Mutating an antibody Fv against an archaeal TusA family sulfurtransferase

The target is a sulfurtransferase TusA family protein from Archaea, possibly one domain of it: MRSDDFLDVKGKTCPMPVLLTKKKIKTLEPGKILEIIGDFPPAKKNIQNFLNINGHEVLDIQEEEGVYHIYTKKEG

The starting Fv, numbered sequentially along each chain: VH: EVQLVQSGAEVKKPGASVKVSCKASGYNFKLSAIHWVRQAPGQGLEWIGGIDLFLDETKYRQKFQGRVTMTADTSTSTVYMELSSLRSEDTAVYYCARFPVPYLEGVPGGAIDVWGQGTLVTVSS VL: DVQVTQSPSSLSASVGDRVTITCRSSQSLLRYNLDLGLSWYLHKPGKAPQLLIYEASNRASGVPDRFSGSGSGTDFTLTISSLQPEDFATYYCMQIPRGRYTFGQGTKVEIK

Computed backbone of the complex, before any changes:
């Protein structure tokens, strides 16, 4: 899947992946697709929770060798 | 112990404003959100809006947009909800509620885990 | 325009009964996130609401194991396996469809 912007949070542990996601998605225009790249499993669920409670649709999640790619569309 | 303590009951006339406070303690105030929920007599729970204290952002239910303002004072760990242009149908118990950000496994995510005691706001002539 | 509907609106039951309450969104919208924002609350007159279930099926701390949550997609269920006298209350689900925090209309459980 293609994205309009990305955030790399590999090497970060809780709470940083969620906090950085909050900051980054604020910078996008509504309808743009953000790719979030991480490698800390507990943060994957926390990012999904954050996106859900803010209405940012998760379009796809791809995972390969412990690295996940979450594609989300900014609400609006 | 996590606590949310709200200001006392208010009686207001139509057209006035009310400002309800919610003082938080026992957790990291800036790493959560505070939401407001009300219940009018004989009615169910109704979400009003919330303030994300990390991002310093507010979100309001559309029906309250333009009449509600939520602010925070981090030095006192207190959130305020102000509702203006009051009508009789705004008579309700108003609750503040913590929406935690799940930073560790086992913390409730996507749910309200702690509620304030409620503040009765009565709007009458 | 998403609505969250509980069923039934009220019920009467005896101590020891198995009680089920359903919570349904008018739209099943998000493949990856829907149940993460589903929660159940108990509300008694004169008291603040109390969290029972979060993420559709996880019991909150201190909640007795007679309470359970299940379901997926648009349809979720709260079950009380053996109703106790302290369980008569109004029960609410909350969903967050498209980031809109939405309570069901409530289910009043009365002890017969």
């Amino acid at each position: 899947m293609r994205s309009d912007d990305f955030l790399d949070v590999k090497g970060k542990t809780c709470p940083m992946p969620v906090l950085l996601t909050k900051k980054k998605i604020k910078t996008l225009e509504p309808g743009k697709i953000l790719e979030i790249i991480g490698d800390f499993p507990p943060a994957k669920k926390n990012i999904q929770n954050f996106l859900n409670i803010n209405g940012h649709e998760v379009l796809d999640i791809q995972e390969e060798e412990g690295v996940y790619h979450i594609y989300t569309k900014k609400e609006g | 112990e996590v606590q949310l303590v709200q200001s006392g009951a208010e009686v207001k006339k139509p057209g006035a404003s009310v400002k309800v406070s919610c003082k938080a303690s026992g957790y990291n105030f800036k790493l959560s959100a505070i939401h407001w929920v009300r219940q009018a007599p004989g009615q169910g729970l109704e979400w009003i809006g919330g303030i994300d204290l990390f991002l310093d952002e507010t979100k309001y239910r559309q029906k309250f947009q333009g009449r509600v303002t939520m602010t925070a004072d981090t030095s006192t760990s207190t959130v305020y909800m102000e509702l203006s242009s009051l009508r009789s149908e705004d008579t309700a118990v108003y609750y503040c509620a913590r929406f935690p950000v799940p930073y560790l496994e086992g913390v409730p995510g996507g749910a309200i885990d702690v509620w304030g005691q409620g503040t009765l706001v009565t709007v009458s002539s | 325009d998403v609505q969250v509907t509980q069923s039934p609106s009220s019920l009467s039951a005896s101590v020891g009964d198995r009680v089920t309450i359903t919570c349904r969104s008018s739209q099943s919208l998000l493949r990856y996130n829907l149940d993460l924002g589903l929660s159940w609350y108990l509300h008694k007159p004169g008291k603040a609401p109390q969290l029972l279930i979060y993420e559709a099926s996880n019991r909150a701390s201190g909640v007795p194991d007679r309470f359970s949550g299940s379901g997926s997609g648009t349809d979720f269920t709260l079950t009380i396996s053996s109703l106790q006298p302290e369980d008569f209350a109004t029960y609410y689900c909350m969903q967050i469809p498209r980031g809109r925090y939405t309570f069901g209309q409530g289910t009043k459980v009365e002890i017969k």

All structures and binding effects described here are computed predictions, and none has been measured.

When light-chain N33P/G37K/I96P is introduced into the starting design, our first template, predicted binding is weakened. In the template's CDR-L1, N33 rests against target N52 and V58 and G37 grazes target N52, while I96 in CDR-L3 meets target I53. The variant cannot be placed reliably, so its contacts are unknown. Two prolines and the loss of a glycine could distort the loops, but no one mutation can be blamed.

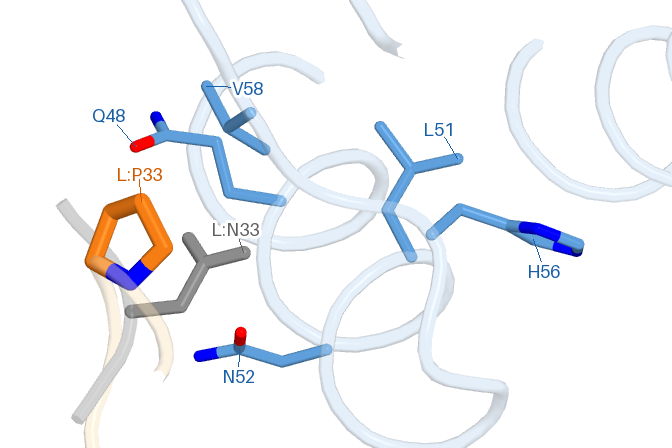
Light-chain N33P near target Q48, N52 and V58, with the old side chain gray, the new one orange and target residues blue. The close-ups each come from a single predicted structure, whose polar contacts are dashed; the description keeps to bonds found in a majority of the models.

With heavy-chain E57Y and light-chain N33L/R98H, predicted binding comes out far weaker than for the template. Heavy-chain E57 in CDR-H2 forms a salt bridge with target K26, which tyrosine cannot do. Light-chain N33 loses its polar amide, and light-chain R98 in CDR-L3 only brushes target G55 to begin with. The lost charge pair is a plausible contributor, though there is no trustworthy pose to check.

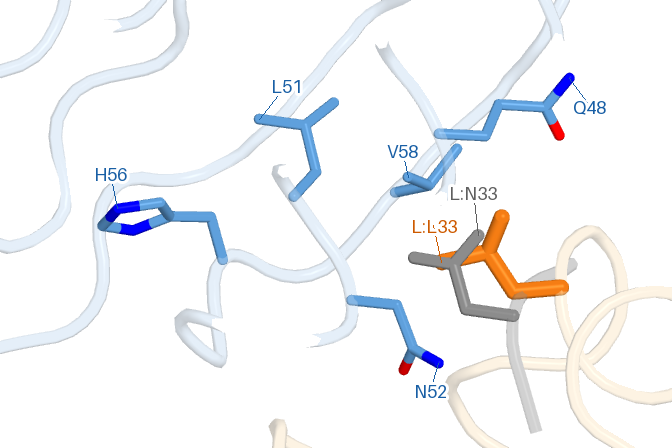
Light-chain N33L beside target Q48, N52 and V58.

Under heavy-chain L55E, predicted binding is better. This CDR-H2 leucine lies against target K22 and K23, whereas the glutamate makes a salt bridge with K22. Leucine can use only the hydrocarbon stems of lysines, so an acid that engages a charged tip probably suits this basic patch better. Elsewhere, heavy-chain P102 gains contact with target F50, and light-chain L36 leaves target N49. This variant becomes the template.

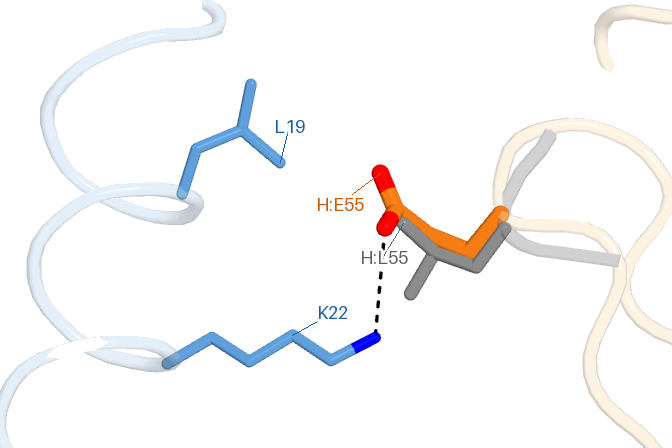
Heavy-chain L55E with target L19 and K22, the old binder superimposed on the new pose.

Set against the template, the variant with heavy-chain L31Y/E55L and light-chain R31K is predicted to bind less well. Heavy-chain Y31 in CDR-H1 reaches target P15 and L19, where leucine had no lasting contact, and light-chain position 31 loses a faint touch on target L59. Restoring heavy-chain L55 trades that position's salt bridge for nonpolar contact with target K22 and K23. The pose shifts: heavy-chain D52 now pairs with target K22, but heavy-chain K59 loses a hydrogen bond to the target I53 backbone and heavy-chain P102 leaves target N49 and F50. Undoing the previous gain is the likeliest cause.

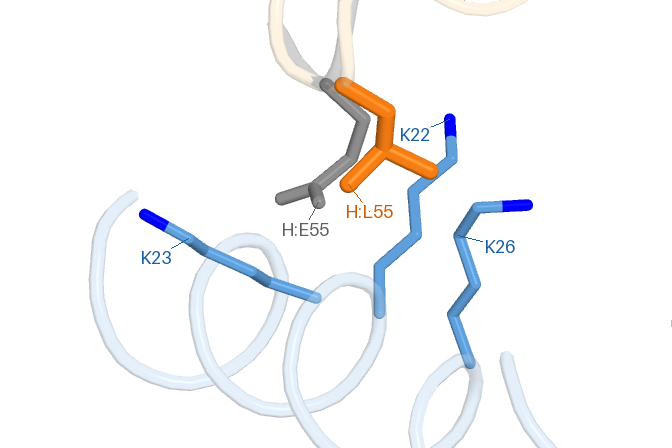
Heavy-chain E55L with target K22, K23 and K26, the old binder superimposed on the new pose.

For the light-chain N33W variant, the modelled interface binds worse. In the current template, N33 hydrogen-bonds to both the side chain and backbone of target Q48. Tryptophan instead lies across target N52, G55 and E57, and its larger surface apparently does not repay the lost hydrogen bonds.

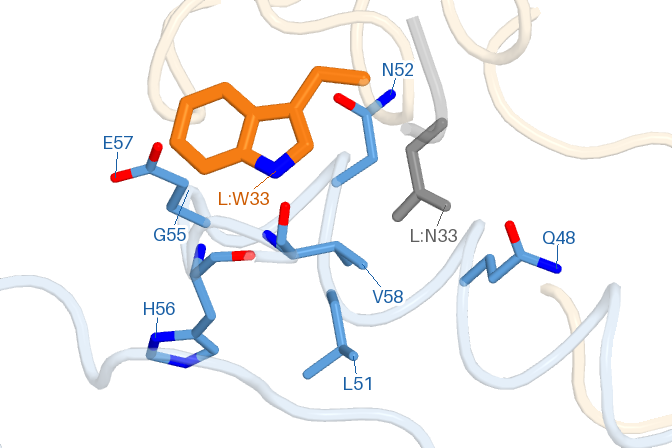
Light-chain N33W among target Q48, N52, G55, E57 and V58.

When light-chain I96F is introduced, predicted binding is greatly weakened. The isoleucine sits against target I53, and with phenylalanine no dependable complex emerges. Both side chains are hydrophobic, so shape is the likely problem: a rigid ring may not fit where the branched chain does.

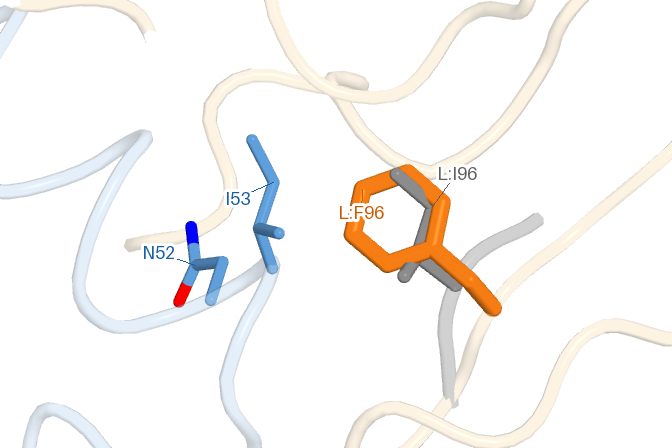
Light-chain I96F next to target N52 and I53.

With heavy-chain L104H and light-chain I96S/G99V, computed binding comes out far weaker. Heavy-chain L104 in CDR-H3 bonds to target N46 through its backbone, which histidine could in principle also do. In the light chain, serine removes a hydrophobic partner for target I53, and valine adds bulk where G99 skims target residues N52 to G55. Either could hurt, but the pose is too uncertain to tell.

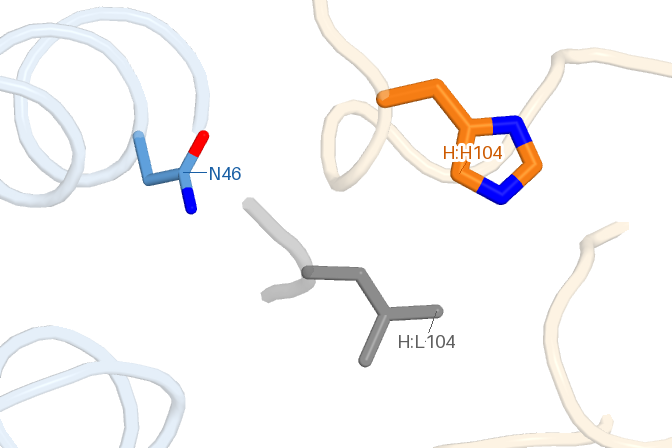
Heavy-chain L104H near target N46, the variant superimposed on the template's pose.

Under heavy-chain E57D/P108W and light-chain G99I, predicted binding is much worse, again without a reliable pose. Heavy-chain E57 pairs with target K22 in this template, and aspartate keeps the charge with less reach. Heavy-chain P108 has no stable target contact but may shape CDR-H3. Light-chain G99 again receives a branched side chain, which hints at limited room there without proving it.

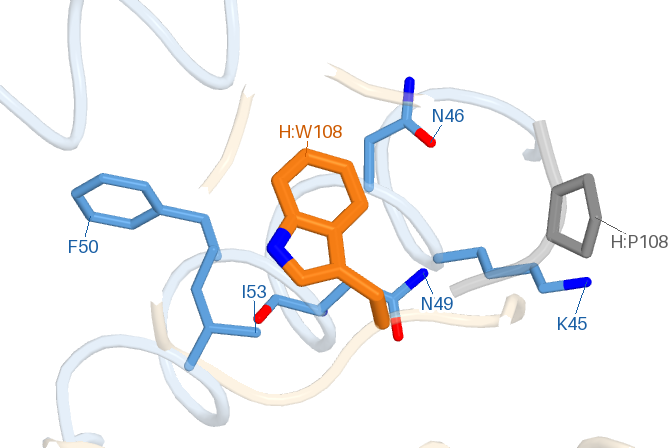
Heavy-chain P108W near target N46, N49, F50 and I53, the variant superimposed on the template's pose.

The variant with heavy-chain G109T and light-chain L36T/P97L is set against the template, and its predicted binding is superior. Light-chain L36 in CDR-L1 simply leans on target Q48, while threonine hydrogen-bonds to target N49 and N52 and nestles against N49 and I53. A hydroxyl beside a methyl group seems well matched to a helix that mixes amides with a hydrophobic residue. Heavy-chain T109 lightly touches target N46 and N49, as light-chain L97 does target I53.

The pose also moves, adding salt bridges from heavy-chain D52 and E55 to target K22 and K26 respectively, while heavy-chain P102 leaves target N49 and F50. Light-chain T36 has the clearest new contacts of the three, but its share of the gain is not isolated. All three mutations enter the template.

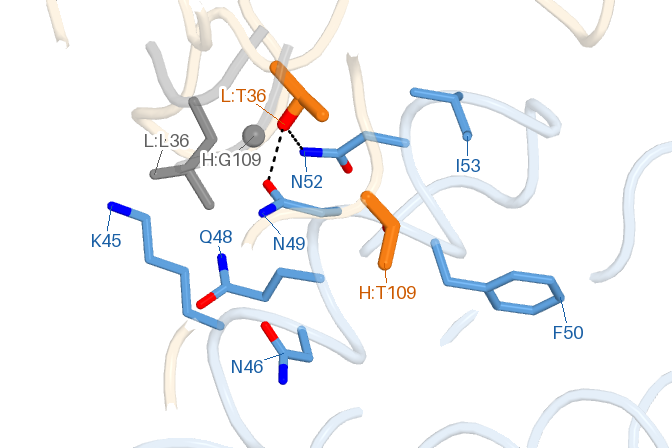
Light-chain L36T and heavy-chain G109T along target N46, Q48, N49, N52 and I53.

For the heavy-chain P102V variant, the interface is predicted to bind far worse. This CDR-H3 proline now touches target V18, and valine holds no steady contact. The pose changes, with heavy-chain Y103 moving from target P15 to V18, N46 and N49, and heavy-chain L31 leaving target L19. Proline's restricted backbone probably helps position the loop.

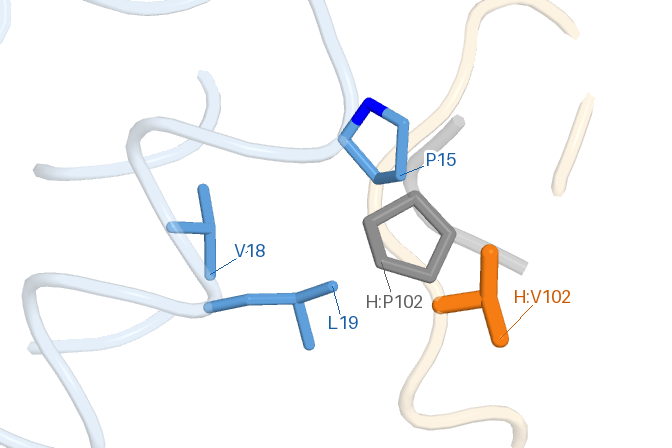
Heavy-chain P102V beside target P15, V18 and L19.

When light-chain R31K is introduced alone, predicted binding is essentially unchanged, and the template keeps arginine. Both versions of this CDR-L1 residue lie against target N52 and make a backbone hydrogen bond to it. Neither interaction appears to need arginine's guanidinium group.

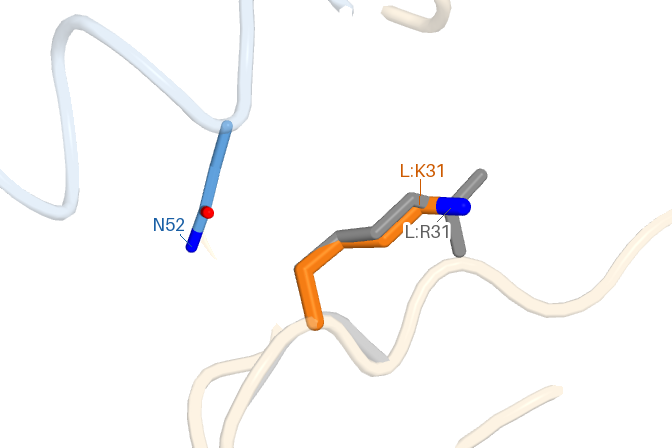
Light-chain R31K next to target N52.

With heavy-chain E57P, predicted binding comes out weaker. The glutamate runs alongside target K26 and forms a salt bridge with it, whereas proline hardly reaches that lysine. This single mutation supports a role for the acid, although proline may also strain the backbone.

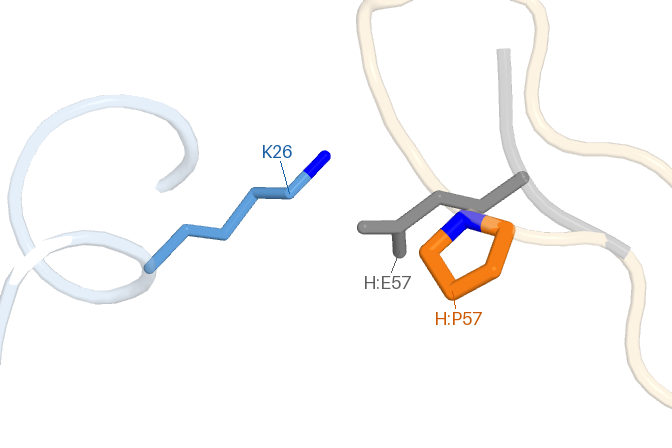
Heavy-chain E57P next to target K26.

Under light-chain T36D, modelled binding is much worse. Aspartate keeps the hydrogen bond to target N52 and still touches N49, but loses the hydrogen bond to N49 and the contact with I53. Light-chain R31 also loses its backbone bond to target N52. Being small and polar seems insufficient here: aspartate lacks threonine's hydroxyl donor and methyl group, and brings a charge that is costly to bury.

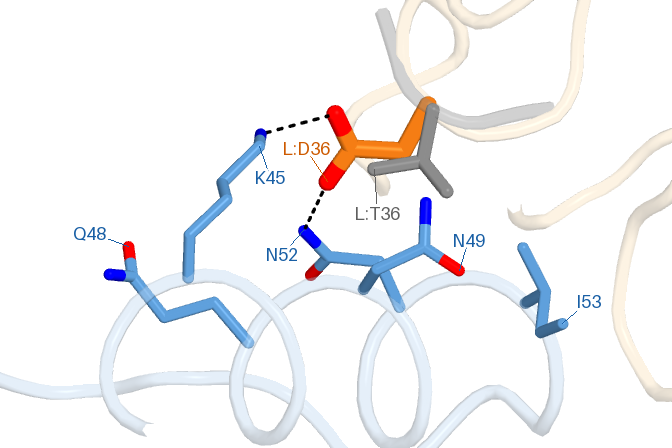
Light-chain T36D among target K45, N49, N52 and I53.

Set against the template, the heavy-chain N28T/L31Y/F99L variant has superior predicted binding. Heavy-chain Y31 covers both P15 and L19 of the target, where leucine reached only L19, and aromatic rings generally sit well against proline. Heavy-chain position 28 has no lasting target contact either way, and heavy-chain L99 just grazes target I53. Light-chain R98 also gains a backbone-to-backbone hydrogen bond with target I53.

The tyrosine is a tempting explanation, but it made the same contacts in the earlier, lower-ranked variant carrying heavy-chain E55L. The credit therefore belongs to the set, which becomes the template.

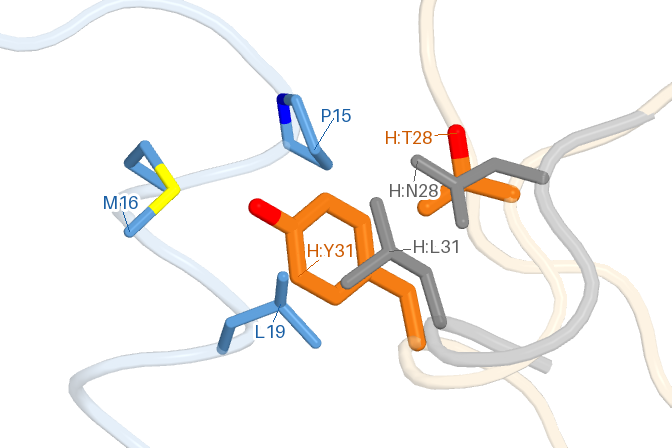
Heavy-chain L31Y and N28T with target P15, M16 and L19.

For the light-chain E55F variant, the modelled interface binds far worse. This CDR-L2 glutamate makes a salt bridge with target K45 and a hydrogen bond with target N49. Phenylalanine touches N49 but can make neither bond. The pose shifts, and light-chain Y32 loses its hydrogen bond to the target I61 backbone, suggesting that the acid helps anchor the light chain.

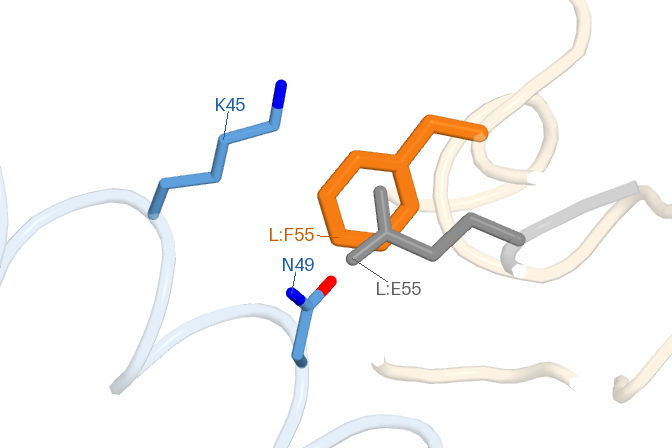
Light-chain E55F beside target K45 and N49.

When heavy-chain L99R/V101T/T109H is introduced into CDR-H3, predicted binding is sharply weakened. Heavy-chain V101 sits on target P15 and L19, and the similarly shaped but polar threonine loses both. H109 stays against target N49 but moves its hydrogen bond from there to target N46, while R99 brings a charge near target I53 with no new partner. Heavy-chain E57 also loses its salt bridge to target K26. Added polarity near hydrophobic surfaces is a reasonable explanation, though the three effects cannot be separated.

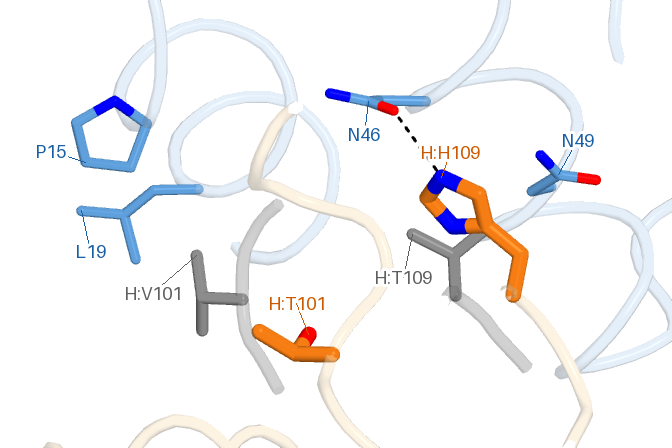
Heavy-chain T109H and V101T with target P15, L19, N46 and N49.

With light-chain R98K, predicted binding comes out about equal to the template, which is retained. Lysine preserves the backbone-to-backbone hydrogen bond with target I53 and drops arginine's contact with target E75, so that side-chain contact seems to matter little.

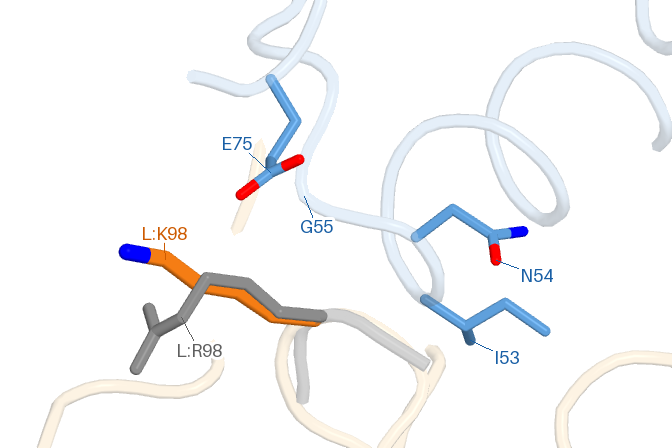
Light-chain R98K near target I53, N54, G55 and E75.

The best design overall carries heavy-chain N28T/L31Y/L55E/F99L/G109T and light-chain L36T/P97L. It has a confidently modelled interface and is predicted to bind far better than the starting Fv.

Its sequence is: VH: EVQLVQSGAEVKKPGASVKVSCKASGYTFKYSAIHWVRQAPGQGLEWIGGIDLFEDETKYRQKFQGRVTMTADTSTSTVYMELSSLRSEDTAVYYCARLPVPYLEGVPTGAIDVWGQGTLVTVSS VL: DVQVTQSPSSLSASVGDRVTITCRSSQSLLRYNLDTGLSWYLHKPGKAPQLLIYEASNRASGVPDRFSGSGSGTDFTLTISSLQPEDFATYYCMQILRGRYTFGQGTKVEIK

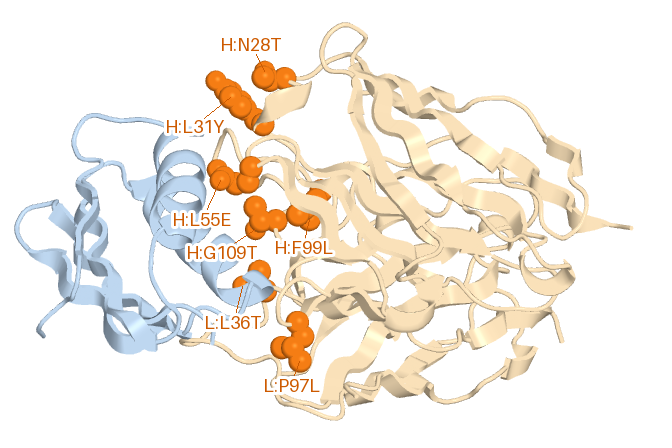
The final complex, with the target pale blue, the binder pale orange and side chains that differ from the start as orange spheres.

For this target, the predictions favor acids facing the lysines: heavy-chain D52, E55 and E57 at target K22 and K26, and light-chain E55 at target K45. Over target P15 and L19 they favor hydrophobic or aromatic side chains, here heavy-chain Y31, F54, V101 and Y103, with heavy-chain P102 probably holding CDR-H3 in place.

Along the target helix bearing N49, N52 and I53, they favor compact, neutral hydrogen-bonding residues, most clearly light-chain T36, accompanied by heavy-chain T109. Target I53 is met by the aliphatic light-chain I96 and the backbones of light-chain R98 and G99, while light-chain Y32 covers the target strand at V58, D60 and I61. Lysine serves about as well as arginine at light-chain positions 31 and 98, where the hydrogen bonds involve backbone.

The predictions argue against removing the tested acids, replacing heavy-chain P102, putting aspartate at light-chain position 36, or placing large aromatics at light-chain positions 33 and 96. Bulk at light-chain G99 and polarity at heavy-chain V101 also look unfavorable, although both were tried only alongside other mutations.